The target was a DUF465 domain-containing protein from Alphaproteobacteria.

Target sequence: MVAYDEGAEDFYYGGYAMSLEEMIDELKTKHQALEAAIDEQIHRPHPDDIEIASLKKQKLRIKDEIATITNQ

Starting minibinder sequence: SSAAARIELYLYALELAASDVRDPAARRELLREGRRRARIMARARSASRRTRERVIRAFERVVEALRGHLSPEDRALLVQAARFVLQ

Predicted starting complex, target first:
């Protein structure tokens, strides 16, 4: 059963209803993890350029997720 | 509240778009003006539809002035996020 919060909006993320605040926190956490992973790669003696490009592409997907949320 | 969350999402979209701006002066201008516009939009949430439309059009002009520094996708993202604040 979904309890309603009078001041919150519910959105779907990962197949579950989430408040907008929760979705923003998840996006920020994901972004911070990606930044950390990129930073770890670029400081290796032999950075993996393919992995770095993949991580940067995942960062761009965060912008797509924001676009989805705002397009309701 | 939903209002505060929408403004937070806009500010996050602004930070993301700004992080891709190569020119430091343009990046600072985008952040400065985008943050100023957040305050204007917050006040406009309770305003008439005409006023909210005027605020959005003013923001669109800010984004357009920086089109040489922002991808079309980032420009659209910023405008969509601003509209989301004012819905």
């Amino acid at each position: 059963m979904v309890a309603y919060d009078e001041g919150a909006e519910d959105f779907y993320y990962g197949g579950y209803a989430m408040s907008l605040e929760e979705m923003i926190d998840e996006l920020k956490t994901k972004h911070q993890a990606l930044e950390a992973a990129i930073d770890e790669q670029i400081h290796r003696p032999h950075p993996d350029d393919i992995e770095i490009a993949s991580l940067k592409k995942q960062k761009l997907r965060i912008k797509d997720e924001i676009a989805t949320i705002t397009n309701q | 509240s939903s209002a505060a969350a929408r403004i937070e999402l806009y500010l996050y979209a602004l930070e993301l778009a700004a992080s891709d701006v190569r020119d430091p002066a343009a990046r600072r201008e985008l952040l400065r003006e985008g943050r100023r516009r957040a305050r204007i939009m917050a006040r406009a949430r309770s305003a008439s539809r005409r006023t909210r439309e005027r605020v959005i059009r003013a923001f669109e002009r800010v984004v357009e002035a920086l089109r040489g520094h922002l991808s079309p996708e980032d420009r659209a993202l910023l405008v969509q996020a601003a509209r989301f604040v004012l819905q």

All structures and binding effects here were computed, and experiments might show otherwise.

The first mutant carried Ala47Ser, in a binder loop with no lasting contact with the target. Applied to the starting design, it was predicted to be binding-neutral. Serine did not engage the target either, which probably explained the result. The starting design remained the running best.

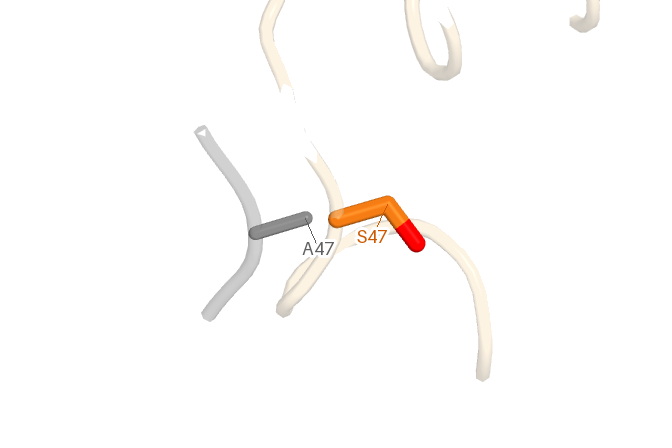
Ala47Ser, with the old side chain gray and the new one orange; target residues, blue in close-ups, are too distant to appear. The close-ups each come from a single predicted structure, whose polar contacts are dashed; the text follows the consensus of the predictions, so the two can differ.

Tyr12Asn replaced a ring on binder helix 1 that lay against target Leu27, Lys28, His31 and Ile66 and hydrogen-bonded to His31. Carrying it, the modelled complex appeared more stable than the running best, and the substitution was kept. Asn12 touched only target Ile66, while binder Ala13 gained contact with Ile66 and binder Leu16 with target Lys59. Binder Ser2 and Glu8 lost some packing. Removing the bulky ring may have let the middle of the helix settle closer.

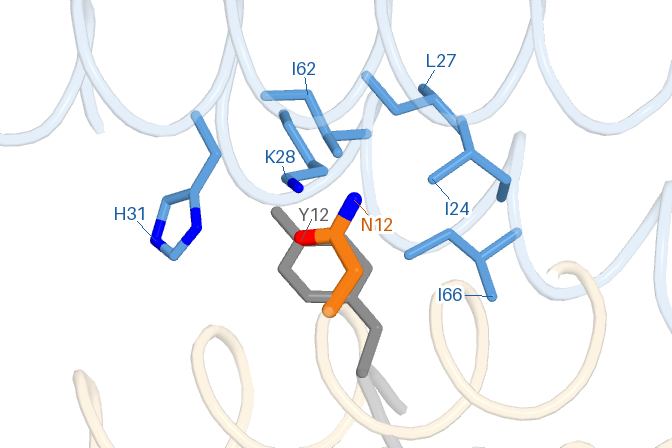
Tyr12Asn among target Leu27, Lys28, His31 and Ile66.

Leu16His changed the helix 1 residue nestled among target His31, Lys59, Ile62 and Lys63. For this mutant, predicted affinity declined sharply, and leucine stayed. No reliable bound arrangement emerged. A polar ring probably suited a site lined by isoleucine and lysine hydrocarbon stems poorly.

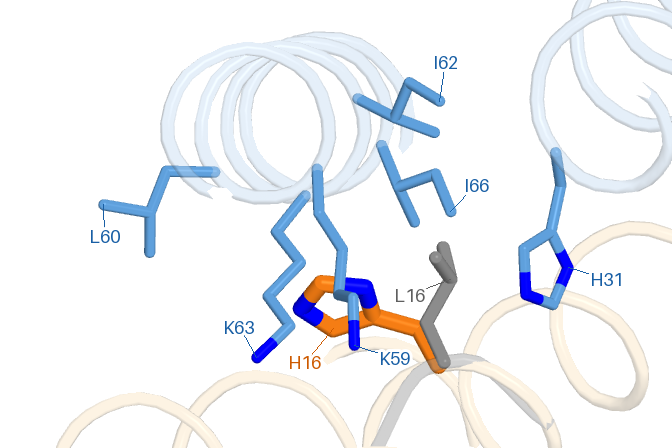
Leu16His, overlaid on the earlier pose, with target His31, Lys59, Ile62 and Lys63.

Leu9His altered a helix 1 residue touching target Ile24, Ile66, Ile69 and Thr70. The computed verdict was strongly destabilizing for binding, and the mutant was dropped. The binder could not be placed with confidence. Burying histidine among these isoleucines would likely strip water from its nitrogens with little compensation.

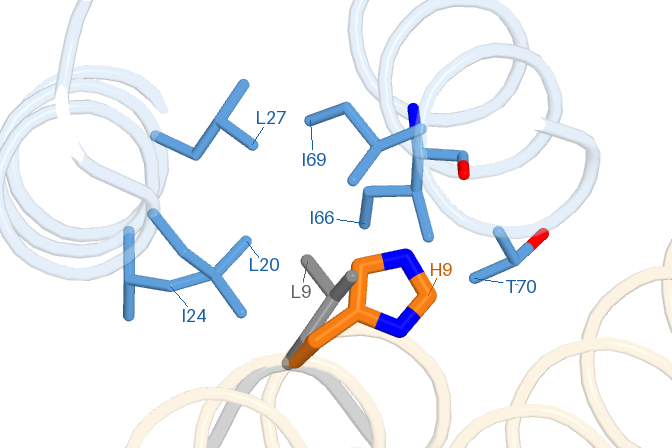
Leu9His, overlaid on the earlier pose, with target Ile24, Ile66, Ile69 and Thr70.

Leu9Ala/Leu16Pro replaced both binder leucines, one facing the target's isoleucine cluster and the other the site around target Ile62. The pair severely compromised predicted affinity and was discarded. No dependable pose resulted. Alanine could leave a cavity and proline could distort helix 1, but their effects could not be separated.

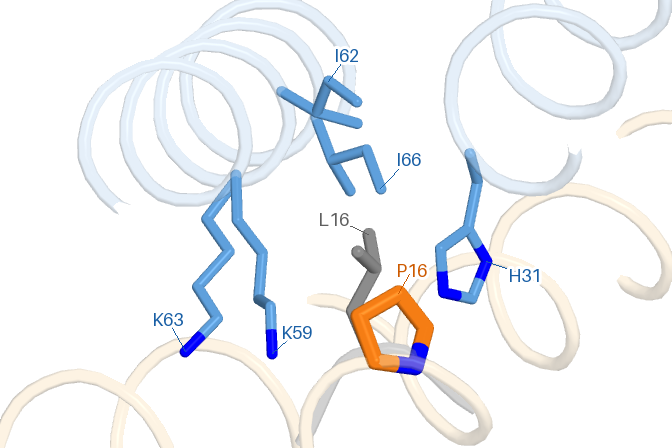
Leu16Pro from the double mutant, overlaid on the earlier pose, with target His31, Lys59, Ile62 and Lys63.

Arg6Ile/Phe84Thr changed a helix 1 arginine salt-bridged to target Glu9 and a helix 4 ring resting on target Phe11, Leu20, Ile69 and Thr70. The combination was predicted to be highly unfavorable for binding and was not kept. Its position on the target was uncertain. Losing the large aromatic surface was a plausible cause, though either substitution could have contributed.

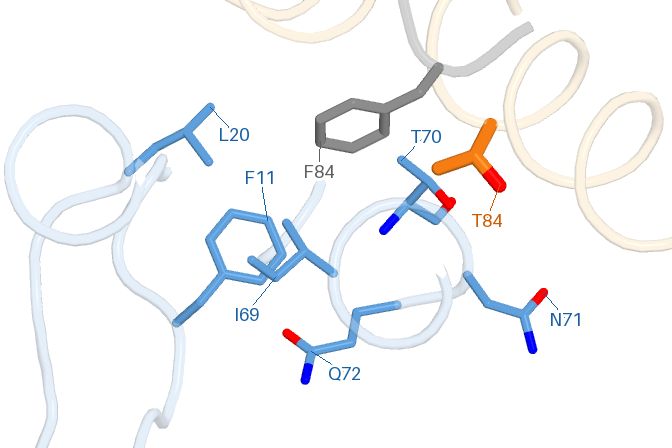
Phe84Thr from the double mutant, overlaid on the earlier pose, with target Phe11, Leu20, Ile69 and Thr70.

Leu77Gln affected a helix 4 residue lying against target Lys63, Ile66 and Ala67. Applied to the running best, it strongly disfavored predicted binding, so leucine was retained. Gln77 still touched target Lys63 and hydrogen-bonded to its backbone, but lost Ile66 and Ala67. The new bond apparently could not repay the lost nonpolar packing.

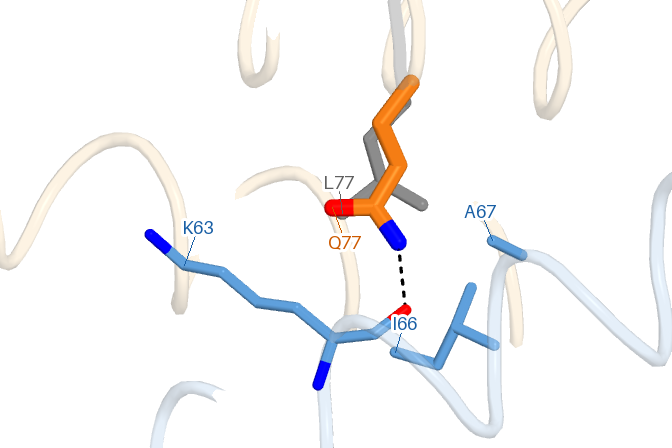
Leu77Gln beside target Lys63, Ile66 and Ala67.

Arg6Lys kept a positive charge at the binder position paired with target Glu9. With it, the modelled complex appeared about as stable as the running best, which stayed unchanged. Lys6 lost the salt bridge and only grazed target Leu20, and binder Leu9 lost contact with target Thr70. The bridge, made to a target loop, therefore seemed dispensable.

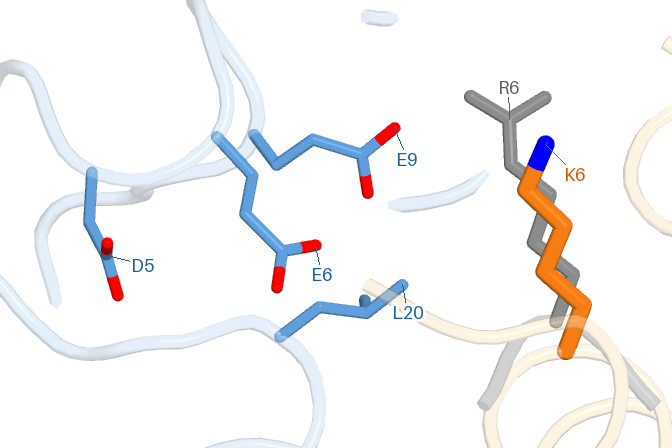
Arg6Lys near target Asp5, Glu6, Glu9 and Leu20.

Leu16Thr put a shorter, beta-branched residue where the binder met target His31, Lys59, Ile62 and Lys63. The mutant's computed affinity fell steeply, and it was set aside. Thr16 hydrogen-bonded to target His31 and still touched both lysines, but no longer reached Ile62, and the binder shifted. Filling this site with a nonpolar side chain probably mattered more than adding a polar bond.

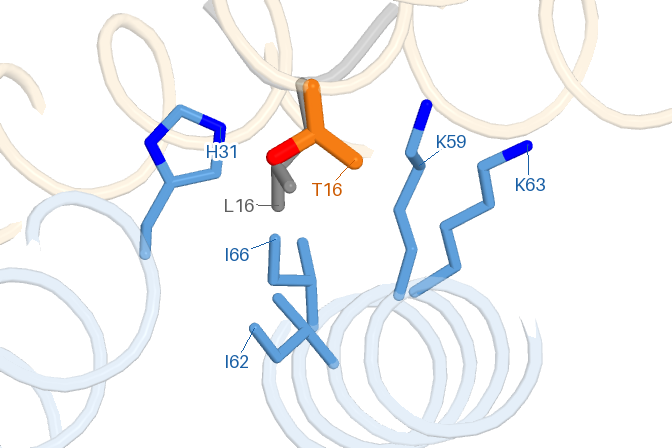
Leu16Thr among target His31, Lys59, Ile62 and Lys63.

Asp20Tyr replaced a helix 1 carboxylate that formed salt bridges with target Lys59 and Lys63. The change was predicted to be greatly destabilizing for binding, and aspartate stayed. No trustworthy complex was obtained. A bulky, neutral ring presumably could not stand in for a negative charge between two lysines.

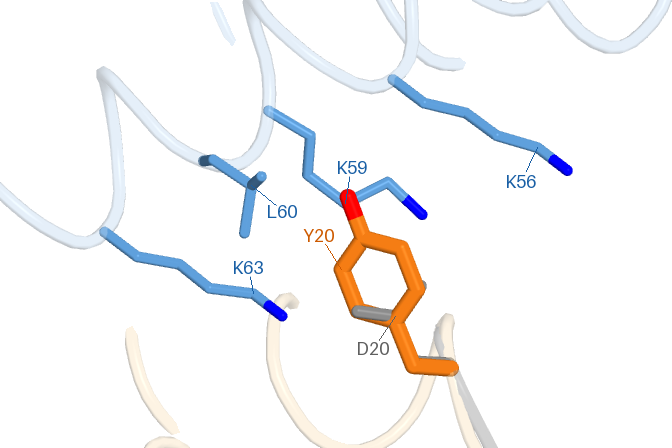
Asp20Tyr, overlaid on the earlier pose, with target Lys56, Lys59, Leu60 and Lys63.

Phe84Tyr added a hydroxyl to the helix 4 ring that contacted target Phe11, Leu20, Ile69 and Thr70. The substitution boosted predicted affinity and joined Tyr12Asn in the running best. Tyr84 retained only the Thr70 contact, and binder Ala13 lost target Ile66. These contacts did not explain the gain.

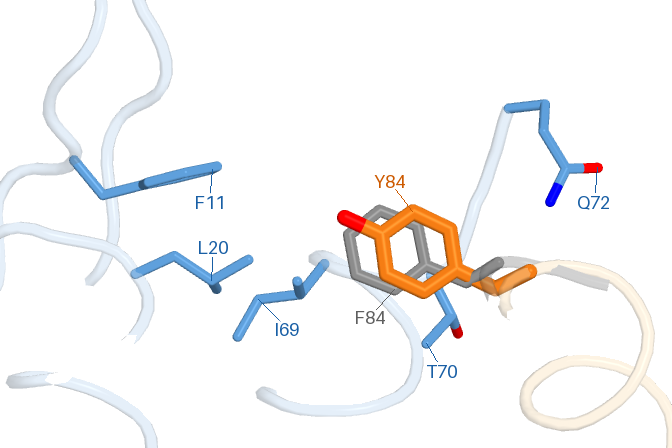
Phe84Tyr with target Phe11, Leu20, Ile69, Thr70 and Gln72.

Leu9Ile moved the branch point of the binder side chain seated on target Ile24, Ile66, Ile69 and Thr70. It was unfavorable for modelled binding and was not carried forward. Ile9 kept target Ile24 and Ile69 but lost the other two. Binder Glu8 gained target Ile24, while binder Ser1, Ser2 and Asn12 lost interactions with target Leu20, Glu21 and Ile66, respectively. The site seemed to select for shape as well as hydrophobicity.

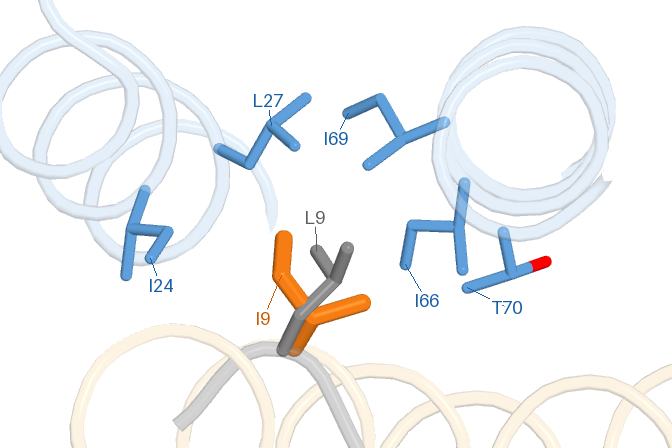
Leu9Ile among target Ile24, Ile66, Ile69 and Thr70.

Leu16Met/Asp74Gln changed the binder leucine beside target Ile62 and a helix 4 aspartate salt-bridged to target Lys63. Carrying both, the predicted complex appeared far less stable than the running best, and neither was kept. The binding geometry was unresolved. Methionine's flexibility, the lost charge or both might have been responsible.

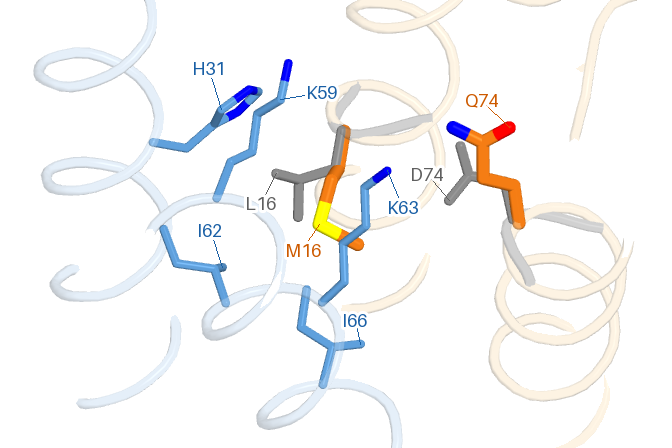
Leu16Met/Asp74Gln, overlaid on the earlier pose, with target His31, Lys59, Ile62 and Lys63.

Ser1Val/Asn12Leu altered the binder's N-terminal residue, which touched target Leu20, and the helix 1 asparagine, which by then touched target Lys28 and Ile66. For this mutant, predicted affinity improved, and it became the running best. Val1 stayed against Leu20, while Leu12 kept both partners and added target Leu27. Leucine may have extended the nonpolar interface without tyrosine's bulk, although this mutant alone could not apportion the credit.

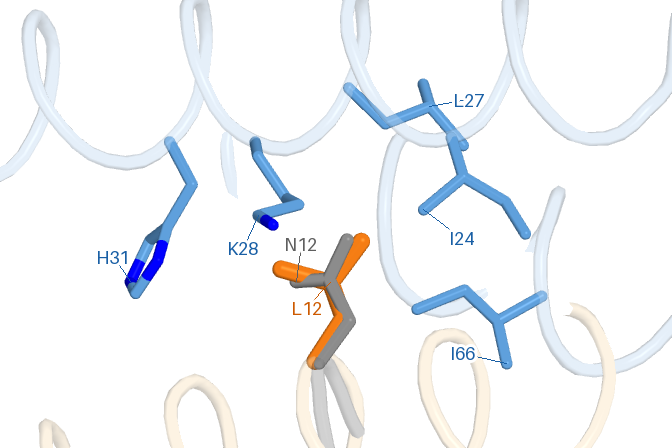
Asn12Leu from the double mutant, with target Leu27, Lys28, His31 and Ile66.

Leu16Phe introduced an aromatic ring where the binder leucine contacted target His31, Lys59, Ile62 and Lys63. It compromised computed affinity, and leucine remained. Phe16 kept all those partners and also reached target Ile66, so lost contact was not the cause. The larger, flat ring probably fitted less comfortably.

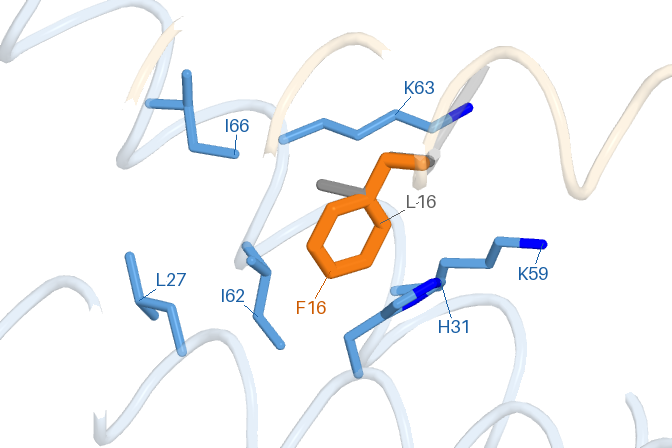
Leu16Phe among target His31, Lys59, Ile62, Lys63 and Ile66.

Val1Ser/Arg27Lys restored serine where binder Val1 touched target Leu20 and changed a helix 2 residue with no persistent target contact. The pair was predicted to be roughly neutral for binding, leaving the running best in place. Neither new residue held a contact. Binder Tyr84 gained target Ile69, and binder Ser19 lost its packing against target Glu35. Since valine appeared expendable, Leu12 was the likelier source of the earlier gain.

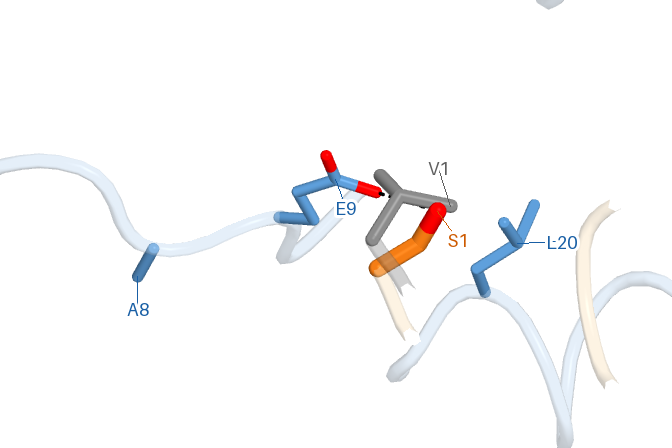
Val1Ser from the double mutant, near target Ala8, Glu9 and Leu20.

The best design overall carried Ser1Val/Tyr12Leu/Phe84Tyr. It was predicted to bind far better than the starting design, with a confidently modelled interface.

Final sequence: VSAAARIELYLLALELAASDVRDPAARRELLREGRRRARIMARARSASRRTRERVIRAFERVVEALRGHLSPEDRALLVQAARYVLQ

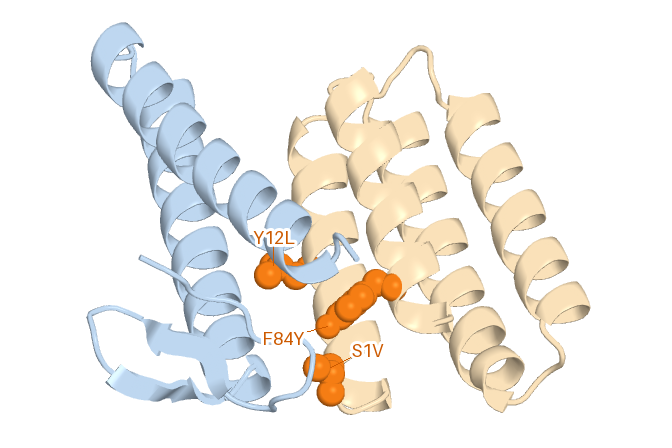
The whole final complex, with the target pale blue, the binder pale orange and the changed side chains Val1, Leu12 and Tyr84 as orange spheres.

The predictions favored a binder that laid leucines from helices 1 and 4 across the target's helical face around Ile66. Binder Leu9 fitted target Ile24, Ile66 and Ile69, binder Leu16 reached target Ile62, and binder Leu77 covered target Ile66 and Ala67. Leucine outperformed every replacement tried at those positions. At binder position 12, the models preferred something smaller than tyrosine, with leucine against target Leu27 apparently best. At position 84 they preferred tyrosine, beside target Thr70 and Gln72, to phenylalanine.

They also favored negative charge facing target Lys59 and Lys63. Binder Asp20 had the clearest support, while Asp74 was changed only in a double mutant. Binder positions 1, 27 and 47 tolerated the substitutions tried, and position 6 tolerated lysine. The predictions argued against polar residues at binder positions 9, 16 and 77, against trading Asp20 for a bulky neutral residue, and, less certainly, against a small residue at position 84. Even nonpolar replacements, isoleucine at 9 and phenylalanine at 16, lowered expected affinity, and neither an added hydrogen bond nor an added contact guaranteed a better design.